The binder, a nanobody, covers a patch of strands, loops and helix on a ribosomal protein/NADH dehydrogenase domain-containing protein from Pucciniomycotina. Everything said here about structures and binding outcomes comes from computation, not measurement.

Target sequence: MASILRSQLPKSVKEIRFQFDSSFKPMNDFIKQTYPKIKSSNPNLPILIRPLNSISEPRCFVRLENGVEKRLGLNLFKSHEEIESNLSNLIQSS

Starting nanobody: QVQLVESGGGLVQAGGSLRLSCAASGRTIRHYVVGWFRQAPGKEREIVGAILFDGKTTYYADSVRGRVTISRDYAQNTVYLQMNSLKPEDTAVYYCAAGSGFYLGEPYPEKEMDYWGQGTQVTVSS

A model of the two together, with the target as the first chain:
């Protein structure tokens, strides 16, 4: 329920990247609804938005300190809320 | 550390049902994907399904879709695999695994798993 994305993320989070087809609505909604709040709370965290063509599985990568990278396929999510919830939990699993 | 122990395996007649449990200890798995995998004799291990980080979003392989359900009990730190309408081809060792990522493309989902149970045998007879 509660998302950590709208507050200062742990220092261990070094970069977040999104790669998605520009027609993938849950991600487009995420950029409109959630991204500005994440960036406001984490102004120095690189968050890379990569709309791509010909991508079969939209995805998110979270790079952590010590070279660890976590990956989350997004194609199962039907809304930006599901993206936010699952990304928040992924970060908390570290 | 997380330790995973499967239970609930056994011998069951075709058409029957079985519920497997994956009990976690050491620390909570509430922020992990939990996947169920199986390996039949002479075959590669394959994903059966998974319950994602939110505890609500699920994935099921085509070979079992409509016949299995994965659920979570946060208070018991346990994940269940309910299997119905069992067939002899479901005979396998079933494993649970917990991971900090989930991605169906390459690398495959088993590569995202950090912790594995030792497995429980399911045998379906005609």
């Amino acid at each position: 329920m509660a998302s950590i994305l709208r507050s200062q993320l742990p220092k261990s989070v070094k970069e977040i990247r999104f790669q998605f087809d520009s027609s993938f609505k849950p991600m487009n909604d995420f950029i409109k609804q959630t991204y500005p709040k994440i960036k406001s709370s984490n102004p120095n965290l690189p968050i890379l938005i990569r709309p791509l063509n010909s991508i079969s599985e939209p995805r998110c990568f979270v790079r952590l300190e010590n070279g660890v990278e976590k990956r989350l396929g997004l194609n199962l999510f039907k809304s930006h809320e599901e993206i936010e919830s699952n990304l928040s939990n992924l970060i908390q699993s570290s | 550390q997380v330790q995973l122990v499967e239970s609930g395996g056994g011998l069951v007649q075709a058409g029957g049902s079985l519920r497997l449990s994956c009990a976690a200890s050491g620390r909570t798995i509430r922020h992990y994907v939990v996947g169920w995998f199986r390996q039949a004799p002479g075959k590669e291990r394959e994903i059966v399904g998974a319950i994602l980080f939110d505890g609500k979003t699920t994935y099921y392989a085509d070979s079992v879709r409509g016949r299995v359900t994965i659920s979570r009990d946060y208070a018991q730190n346990t994940v269940y695999l309910q299997m119905n309408s069992l067939k002899p081809e479901d005979t396998a060792v079933y494993y649970c695994a917990a991971g900090s990522g989930f991605y169906l493309g390459e690398p495959y989902p088993e590569k995202e798993m950090d912790y594995w149970g030792q497995g429980t045998q399911v045998t379906v007879s005609s």

Residues are numbered sequentially along each chain, not by an antibody scheme. At the start, the binder's CDR1 loop meets target Asn89, Gln92 and Ser93, while CDR2 covers target Leu72, Leu76, Phe77 and the helix bearing Asn86, Asn89 and Leu90. CDR3 runs along the target strand from Lys70 to Gly73 and reaches target Glu57 and Arg59. Each mutant is made from and compared with the working design, the best so far, which is initially the starting nanobody.

What happens when the binder has asparagine in place of Asp54, glycine in place of Phe102 and serine in place of Pro107?

Result: The combination is predicted to be deleterious. Originally, Asp54 hydrogen-bonds to target Asn86, the Phe102 backbone pairs with target Arg71 and Gly73, and Pro107 rests against that arginine. The mutant cannot be placed reliably on the target, so its contacts are unknown.

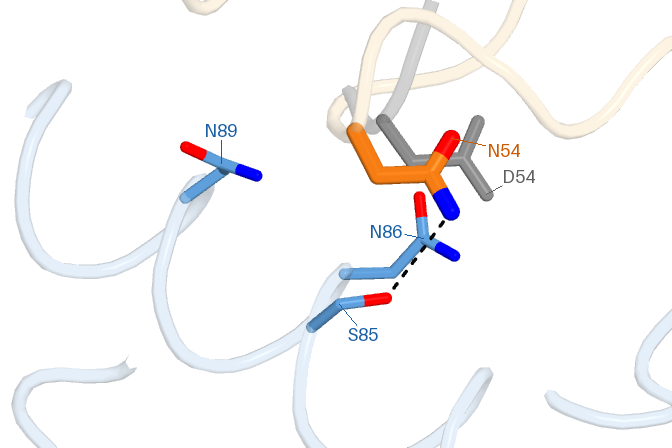
Asparagine in place of Asp54 near target Ser85, Asn86 and Asn89, with the old side chain gray, the new one orange and target residues blue. The close-ups each come from a single predicted structure, whose polar contacts are dashed; the text follows the consensus of the predictions, so the two can differ.

How does the binder fare with tyrosine in place of Arg27 and prolines in place of Asp54 and Thr57?

Result: It is expected to be a much weaker binder. Arg27 has no steady contact to lose, but Asp54 bonds to target Asn86 and Thr57 lies against target Leu76 and Phe77. No dependable pose emerges; two prolines, which restrict the backbone, may distort CDR2.

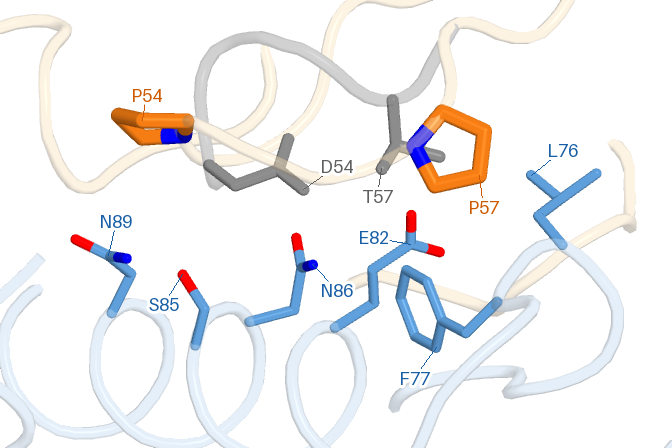
Prolines in place of Asp54 and Thr57, overlaid on the earlier pose, near target Leu76, Phe77 and Asn86.

What does asparagine in place of Thr57 do alone?

Result: The mutant is inferior by the score, and its placement is uncertain. Threonine offers a methyl group to the nonpolar patch at target Leu76 and Phe77, and a more polar amide may fit there less well in this design.

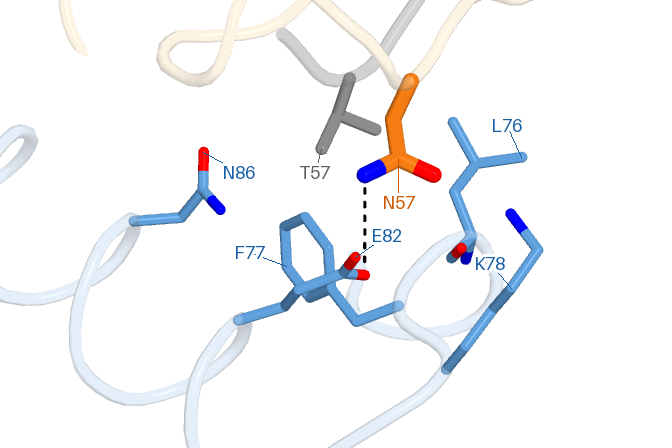
Asparagine in place of Thr57, beside target Leu76, Phe77, Glu82 and Asn86.

What follows from isoleucine in place of Leu52, arginine in place of Ser100 and methionine in place of Gly105?

Result: Together they are predicted to be strongly deleterious. The original residues touch target Leu76 and Phe77, Lys70, and Glu57, respectively. An arginine beside the lysine could be repelled, but no clear pose is available to check this, and any of the mutations could contribute.

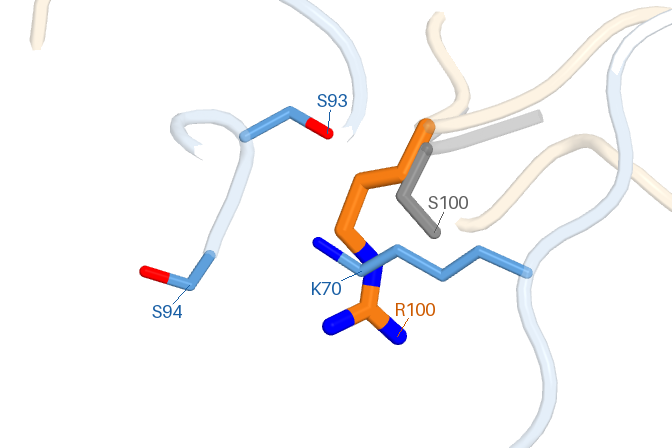
Arginine in place of Ser100, near target Lys70, Ser93 and Ser94.

What is the effect of alanine in place of Asp54 with histidine in place of Leu104?

Result: This mutant is far inferior by the score and has no well-defined position on the target. Alanine cannot reproduce the aspartate's side-chain hydrogen bond to target Asn86, and histidine may disturb the backbone bond that Leu104 makes to target Glu57.

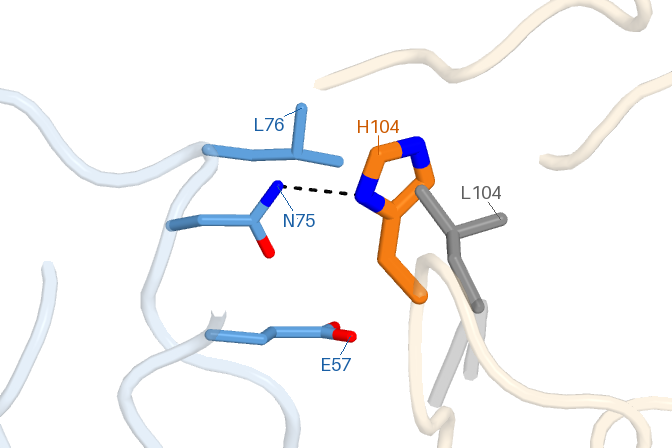
Histidine in place of Leu104, with target Glu57, Asn75 and Leu76.

And what of histidine in place of Leu104 by itself?

Result: A weaker binder is expected, though the setback is smaller, suggesting that losing Asp54 adds to the previous mutant's cost. Leu104 holds target Glu57 through its backbone, which histidine also has, and the new pose is unreliable, so the contacts do not explain the decline.

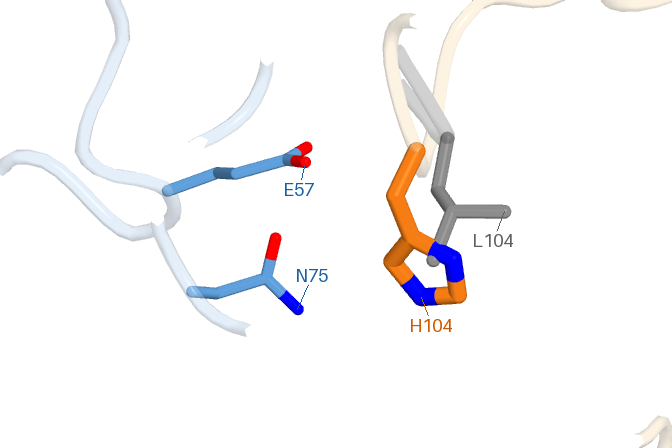
Histidine in place of Leu104, next to target Glu57 and Asn75.

How does the design respond to tyrosine in place of Ser100?

Result: The mutation is predicted to be strongly deleterious. The small serine sits against target Lys70, whereas the mutant finds no convincing pose. Perhaps CDR3, as arranged in this design, cannot accommodate an aromatic ring there.

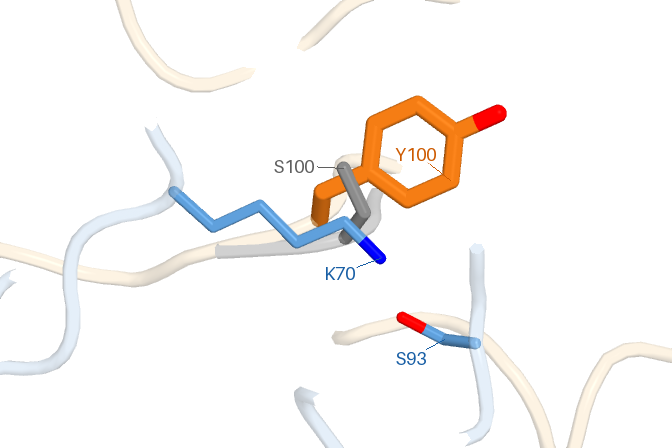
Tyrosine in place of Ser100, near target Lys70 and Ser93.

What comes of asparagine in place of Phe102 and leucine in place of Gly105?

Result: The mutant is expected to be a much weaker binder, and its contacts cannot be assigned. Both original residues bond through their backbones, Phe102 to target Arg71 and Gly73, and Gly105 to target Glu57. Glycine permits bends that leucine disfavors, so altered loop shape is one possible cause.

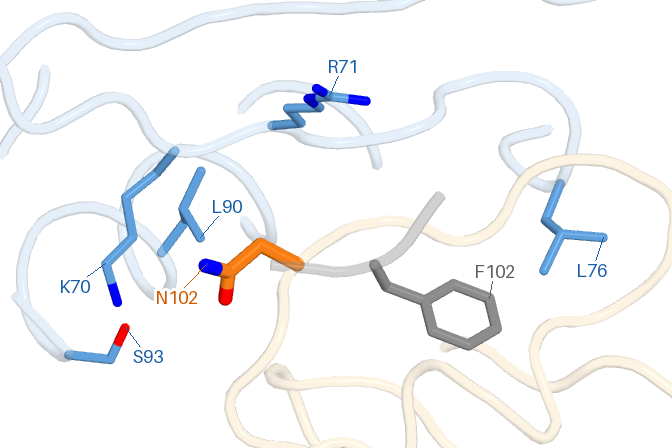
Asparagine in place of Phe102, among target Lys70, Arg71, Leu76 and Leu90.

What if asparagine in place of Thr57 is combined with tyrosine in place of Ser100?

Result: The pair is far inferior by the score, in line with the two single mutants. Packing against target Leu76, Phe77 and Lys70 is at stake, and no trustworthy arrangement replaces it.

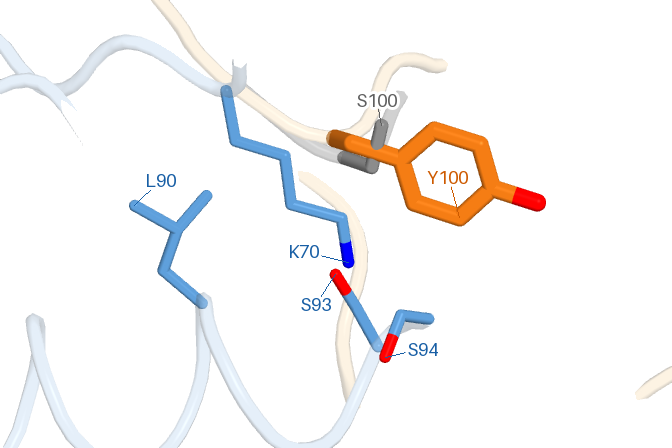
Tyrosine in place of Ser100, with target Lys70, Leu90, Ser93 and Ser94.

How do glycine in place of Ser100 and aspartates in place of Leu104 and Glu106 affect the binder?

Result: They are predicted to be highly deleterious, and the pose is unresolved. Glycine removes the side chain next to target Lys70, and aspartate at binder position 104 might repel target Glu57. Glu106 has no consistent contact beforehand. The individual effects cannot be separated.

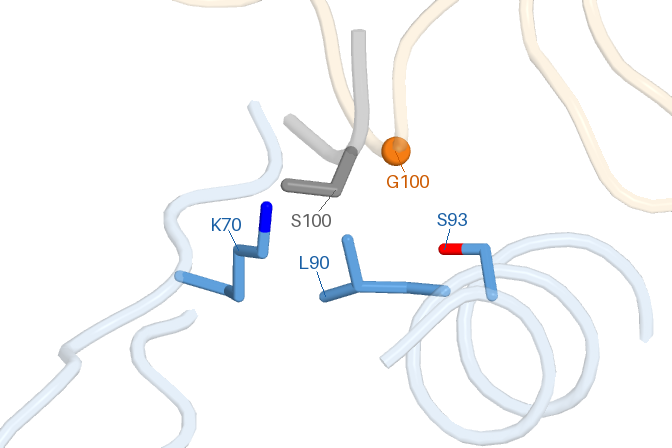
Glycine in place of Ser100, near target Lys70, Leu90 and Ser93.

What happens with histidine in place of Asp54, tryptophan in place of Gly101 and valine in place of Phe102?

Result: A much weaker binder is expected, with no reliable placement. Gly101 only grazes target Arg71 and Leu90, but a bulky tryptophan there might disrupt the neighboring backbone pairing of Phe102 with the target strand. The aspartate that bonds to target Asn86 is also gone.

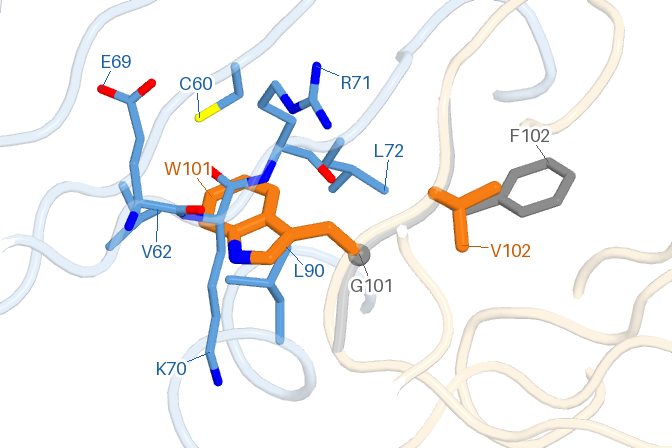
Tryptophan in place of Gly101 and valine in place of Phe102, overlaid on the earlier pose, near target Lys70, Arg71, Leu72 and Leu90.

What do proline in place of Phe53 and serine in place of Pro107 do?

Result: They are predicted to be about neutral and are not kept. Phe53 touches target Leu72, Asn86, Asn89 and Leu90, whereas proline reaches only Asn89, and binder Leu52 and Asp54 also lose contacts. In apparent compensation, Ser107 hydrogen-bonds to target Arg71, Ser100 bonds to target Ser93, and Phe102 settles against target Leu76.

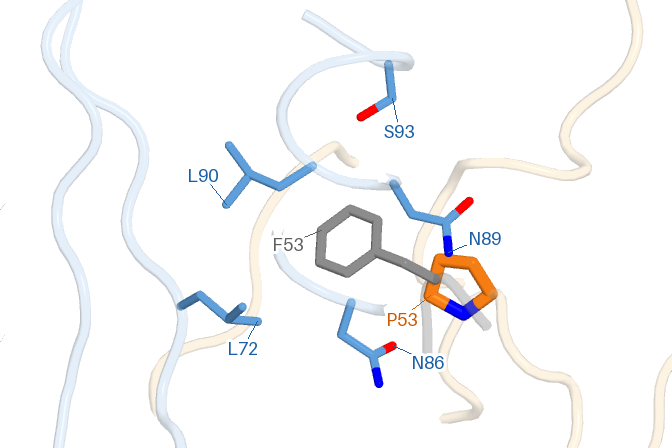
Proline in place of Phe53, facing target Leu72, Asn86, Asn89 and Leu90.

What is the outcome of tryptophan in place of Leu52, leucine in place of Tyr59 and arginine in place of Tyr103?

Result: The mutant is far inferior by the score, and its new contacts are undetermined. Binder Leu52 and Tyr59 both cover target Leu76, so reshaping them may spoil that fit. Tyr103 lies against target Arg59 and hydrogen-bonds to it, where another arginine would face a like charge.

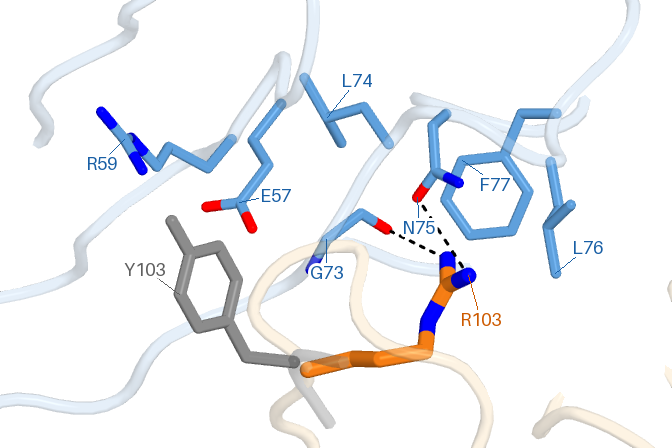
Arginine in place of Tyr103, near target Glu57, Arg59 and Gly73.

How does histidine in place of Leu104 fare alongside serine in place of Pro107?

Result: The pair is predicted to be beneficial, and both mutations enter the working design. The contacts do not show why: the backbone bond to target Glu57 and the packing against target Arg71 both dwindle to glancing touches. Since histidine alone is unfavorable, serine makes the difference in its presence, perhaps by relaxing a loop that proline constrains.

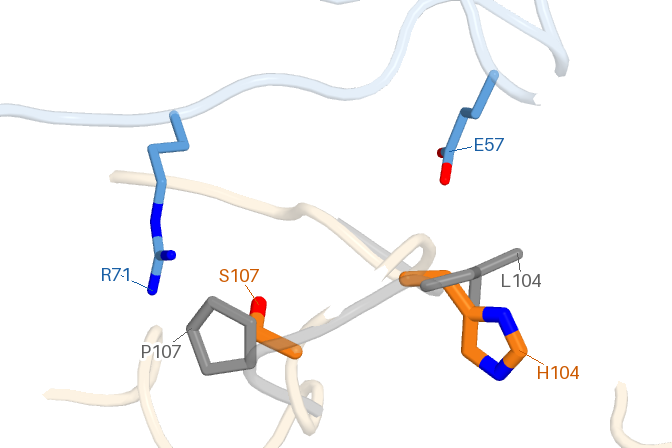
Histidine in place of Leu104 and serine in place of Pro107, with target Glu57 and Arg71.

What does arginine in place of Phe53 do to this working design?

Result: The mutant is expected to be a much weaker binder and lacks a credible pose. The phenyl ring lies among target Leu72, Asn86, Asn89 and Leu90, and the two leucines probably make poor surroundings for a charged group.

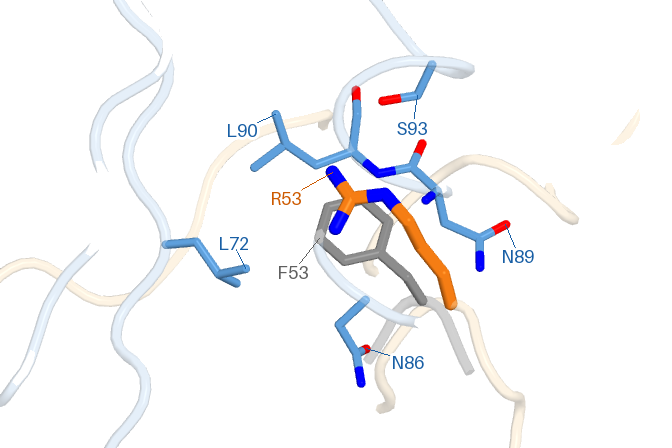
Arginine in place of Phe53, overlaid on the earlier pose, near target Leu72, Asn86, Asn89 and Leu90.

What follows from asparagine in place of Thr57, tyrosine in place of Ser100 and glycine in place of Tyr108?

Result: The mutant is superior by the score and becomes the working design. Asn57 gives up target Leu76, stays against Phe77 and hydrogen-bonds to Glu82. Tyr100 loses the hydrogen bond that serine makes to target Lys70 in the preceding design, but lies along that lysine and target Ser93 and Ser94. Binder position 108 has no steady contact before or after.

Elsewhere, binder Arg27 and His104 gain hydrogen bonds to target Ser93 and Glu57, respectively, and Tyr103 reaches target Phe61 while losing its bond to target Arg59. His31 loses its bond to target Asn89, and Phe53 leaves target Leu72. The first two mutations are strongly unfavorable together in the starting nanobody, so their effect seems to depend on Gly108, the earlier CDR3 mutations, or both.

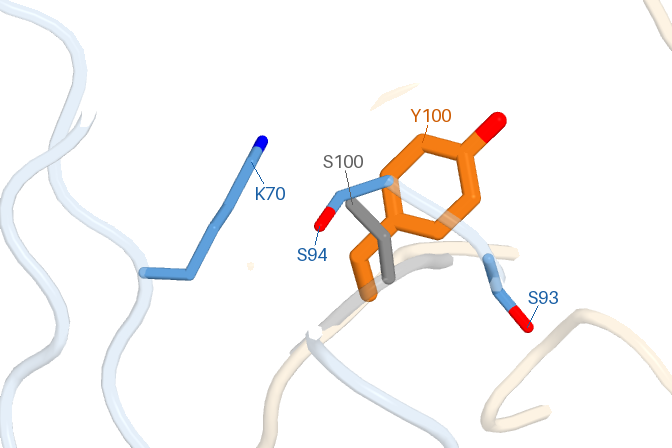
Tyrosine in place of Ser100, alongside target Lys70, Ser93 and Ser94.

What is the effect of proline in place of Phe102?

Result: It is predicted to be strongly deleterious, leaving the pose in doubt. Phe102 makes backbone-to-backbone hydrogen bonds with target Arg71 and Gly73. Proline has no amide hydrogen to donate and suits strands poorly, so it probably breaks this pairing.

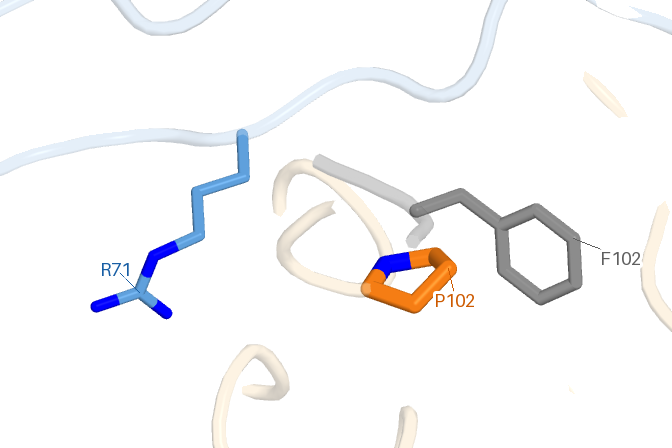
Proline in place of Phe102, overlaid on the earlier pose, beside target Arg71.

How does the binder fare with alanine in place of Phe53?

Result: It is far inferior by the score and cannot be positioned with confidence. The ring rests on target Asn89 and Leu90, which a methyl group presumably cannot cover. Proline is tolerated here earlier, but in a different design, with a second mutation and new contacts elsewhere.

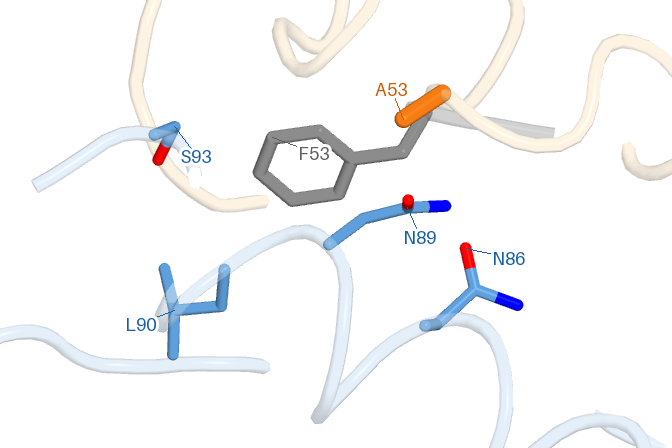
Alanine in place of Phe53, facing target Asn86, Asn89, Leu90 and Ser93.

What does alanine in place of Asp54 do on its own?

Result: The mutant is expected to be a stronger binder, and the alanine is kept. The aspartate's packing and hydrogen bond with target Asn86 give way to faint contacts with target Met1 and Asn89. However, binder Asn57 now bonds to target Asn86, and Arg27 to the backbone of target Ser94. Asn57 may be taking over the aspartate's role, which would explain why alanine appears costly in the earlier mutant that still has Thr57.

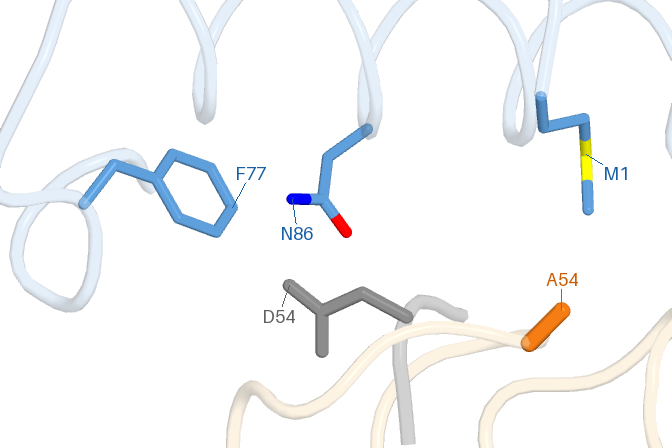
Alanine in place of Asp54, near target Met1, Phe77 and Asn86.

This last mutant is the best design overall, carrying Ala54, Asn57, Tyr100, His104, Ser107 and Gly108. It is far superior to the starting nanobody by the score, and its interface is predicted with confidence.

Final sequence: QVQLVESGGGLVQAGGSLRLSCAASGRTIRHYVVGWFRQAPGKEREIVGAILFAGKNTYYADSVRGRVTISRDYAQNTVYLQMNSLKPEDTAVYYCAAGYGFYHGESGPEKEMDYWGQGTQVTVSS

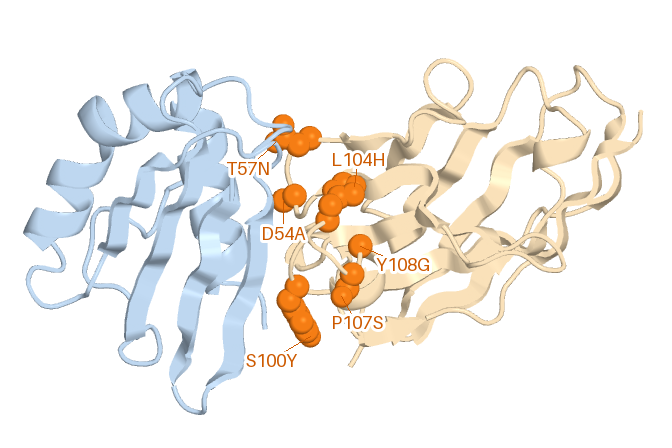
The whole final complex, with the target pale blue, the binder pale orange and the side chains that differ from the start as orange spheres.

Against this target, the predictions favor a CDR3 whose backbone pairs with target Arg71 and Gly73 at binder position 102. Around it, the best design lays aromatic Tyr103 across target Glu57, Arg59, Phe61 and Arg71, bonds to target Glu57 through His104 and Gly105, and salt-bridges target Arg71 with Glu112. Hydrophobic side chains suit the target's nonpolar spots: binder Leu52, Tyr59 and Phe102 on target Leu76, and binder Phe53 against the helix at target Asn89 and Leu90.

Other preferences depend on context. With His104, Ser107 and Gly108 present, the predictions favor an amide at binder position 57 for target Glu82 and Asn86, a small alanine at 54, and a tyrosine at 100 for target Ser93 and Ser94. They disfavor proline at binder position 102, arginine or alanine at 53, and Asn57, Tyr100 or His104 added singly to the starting loops.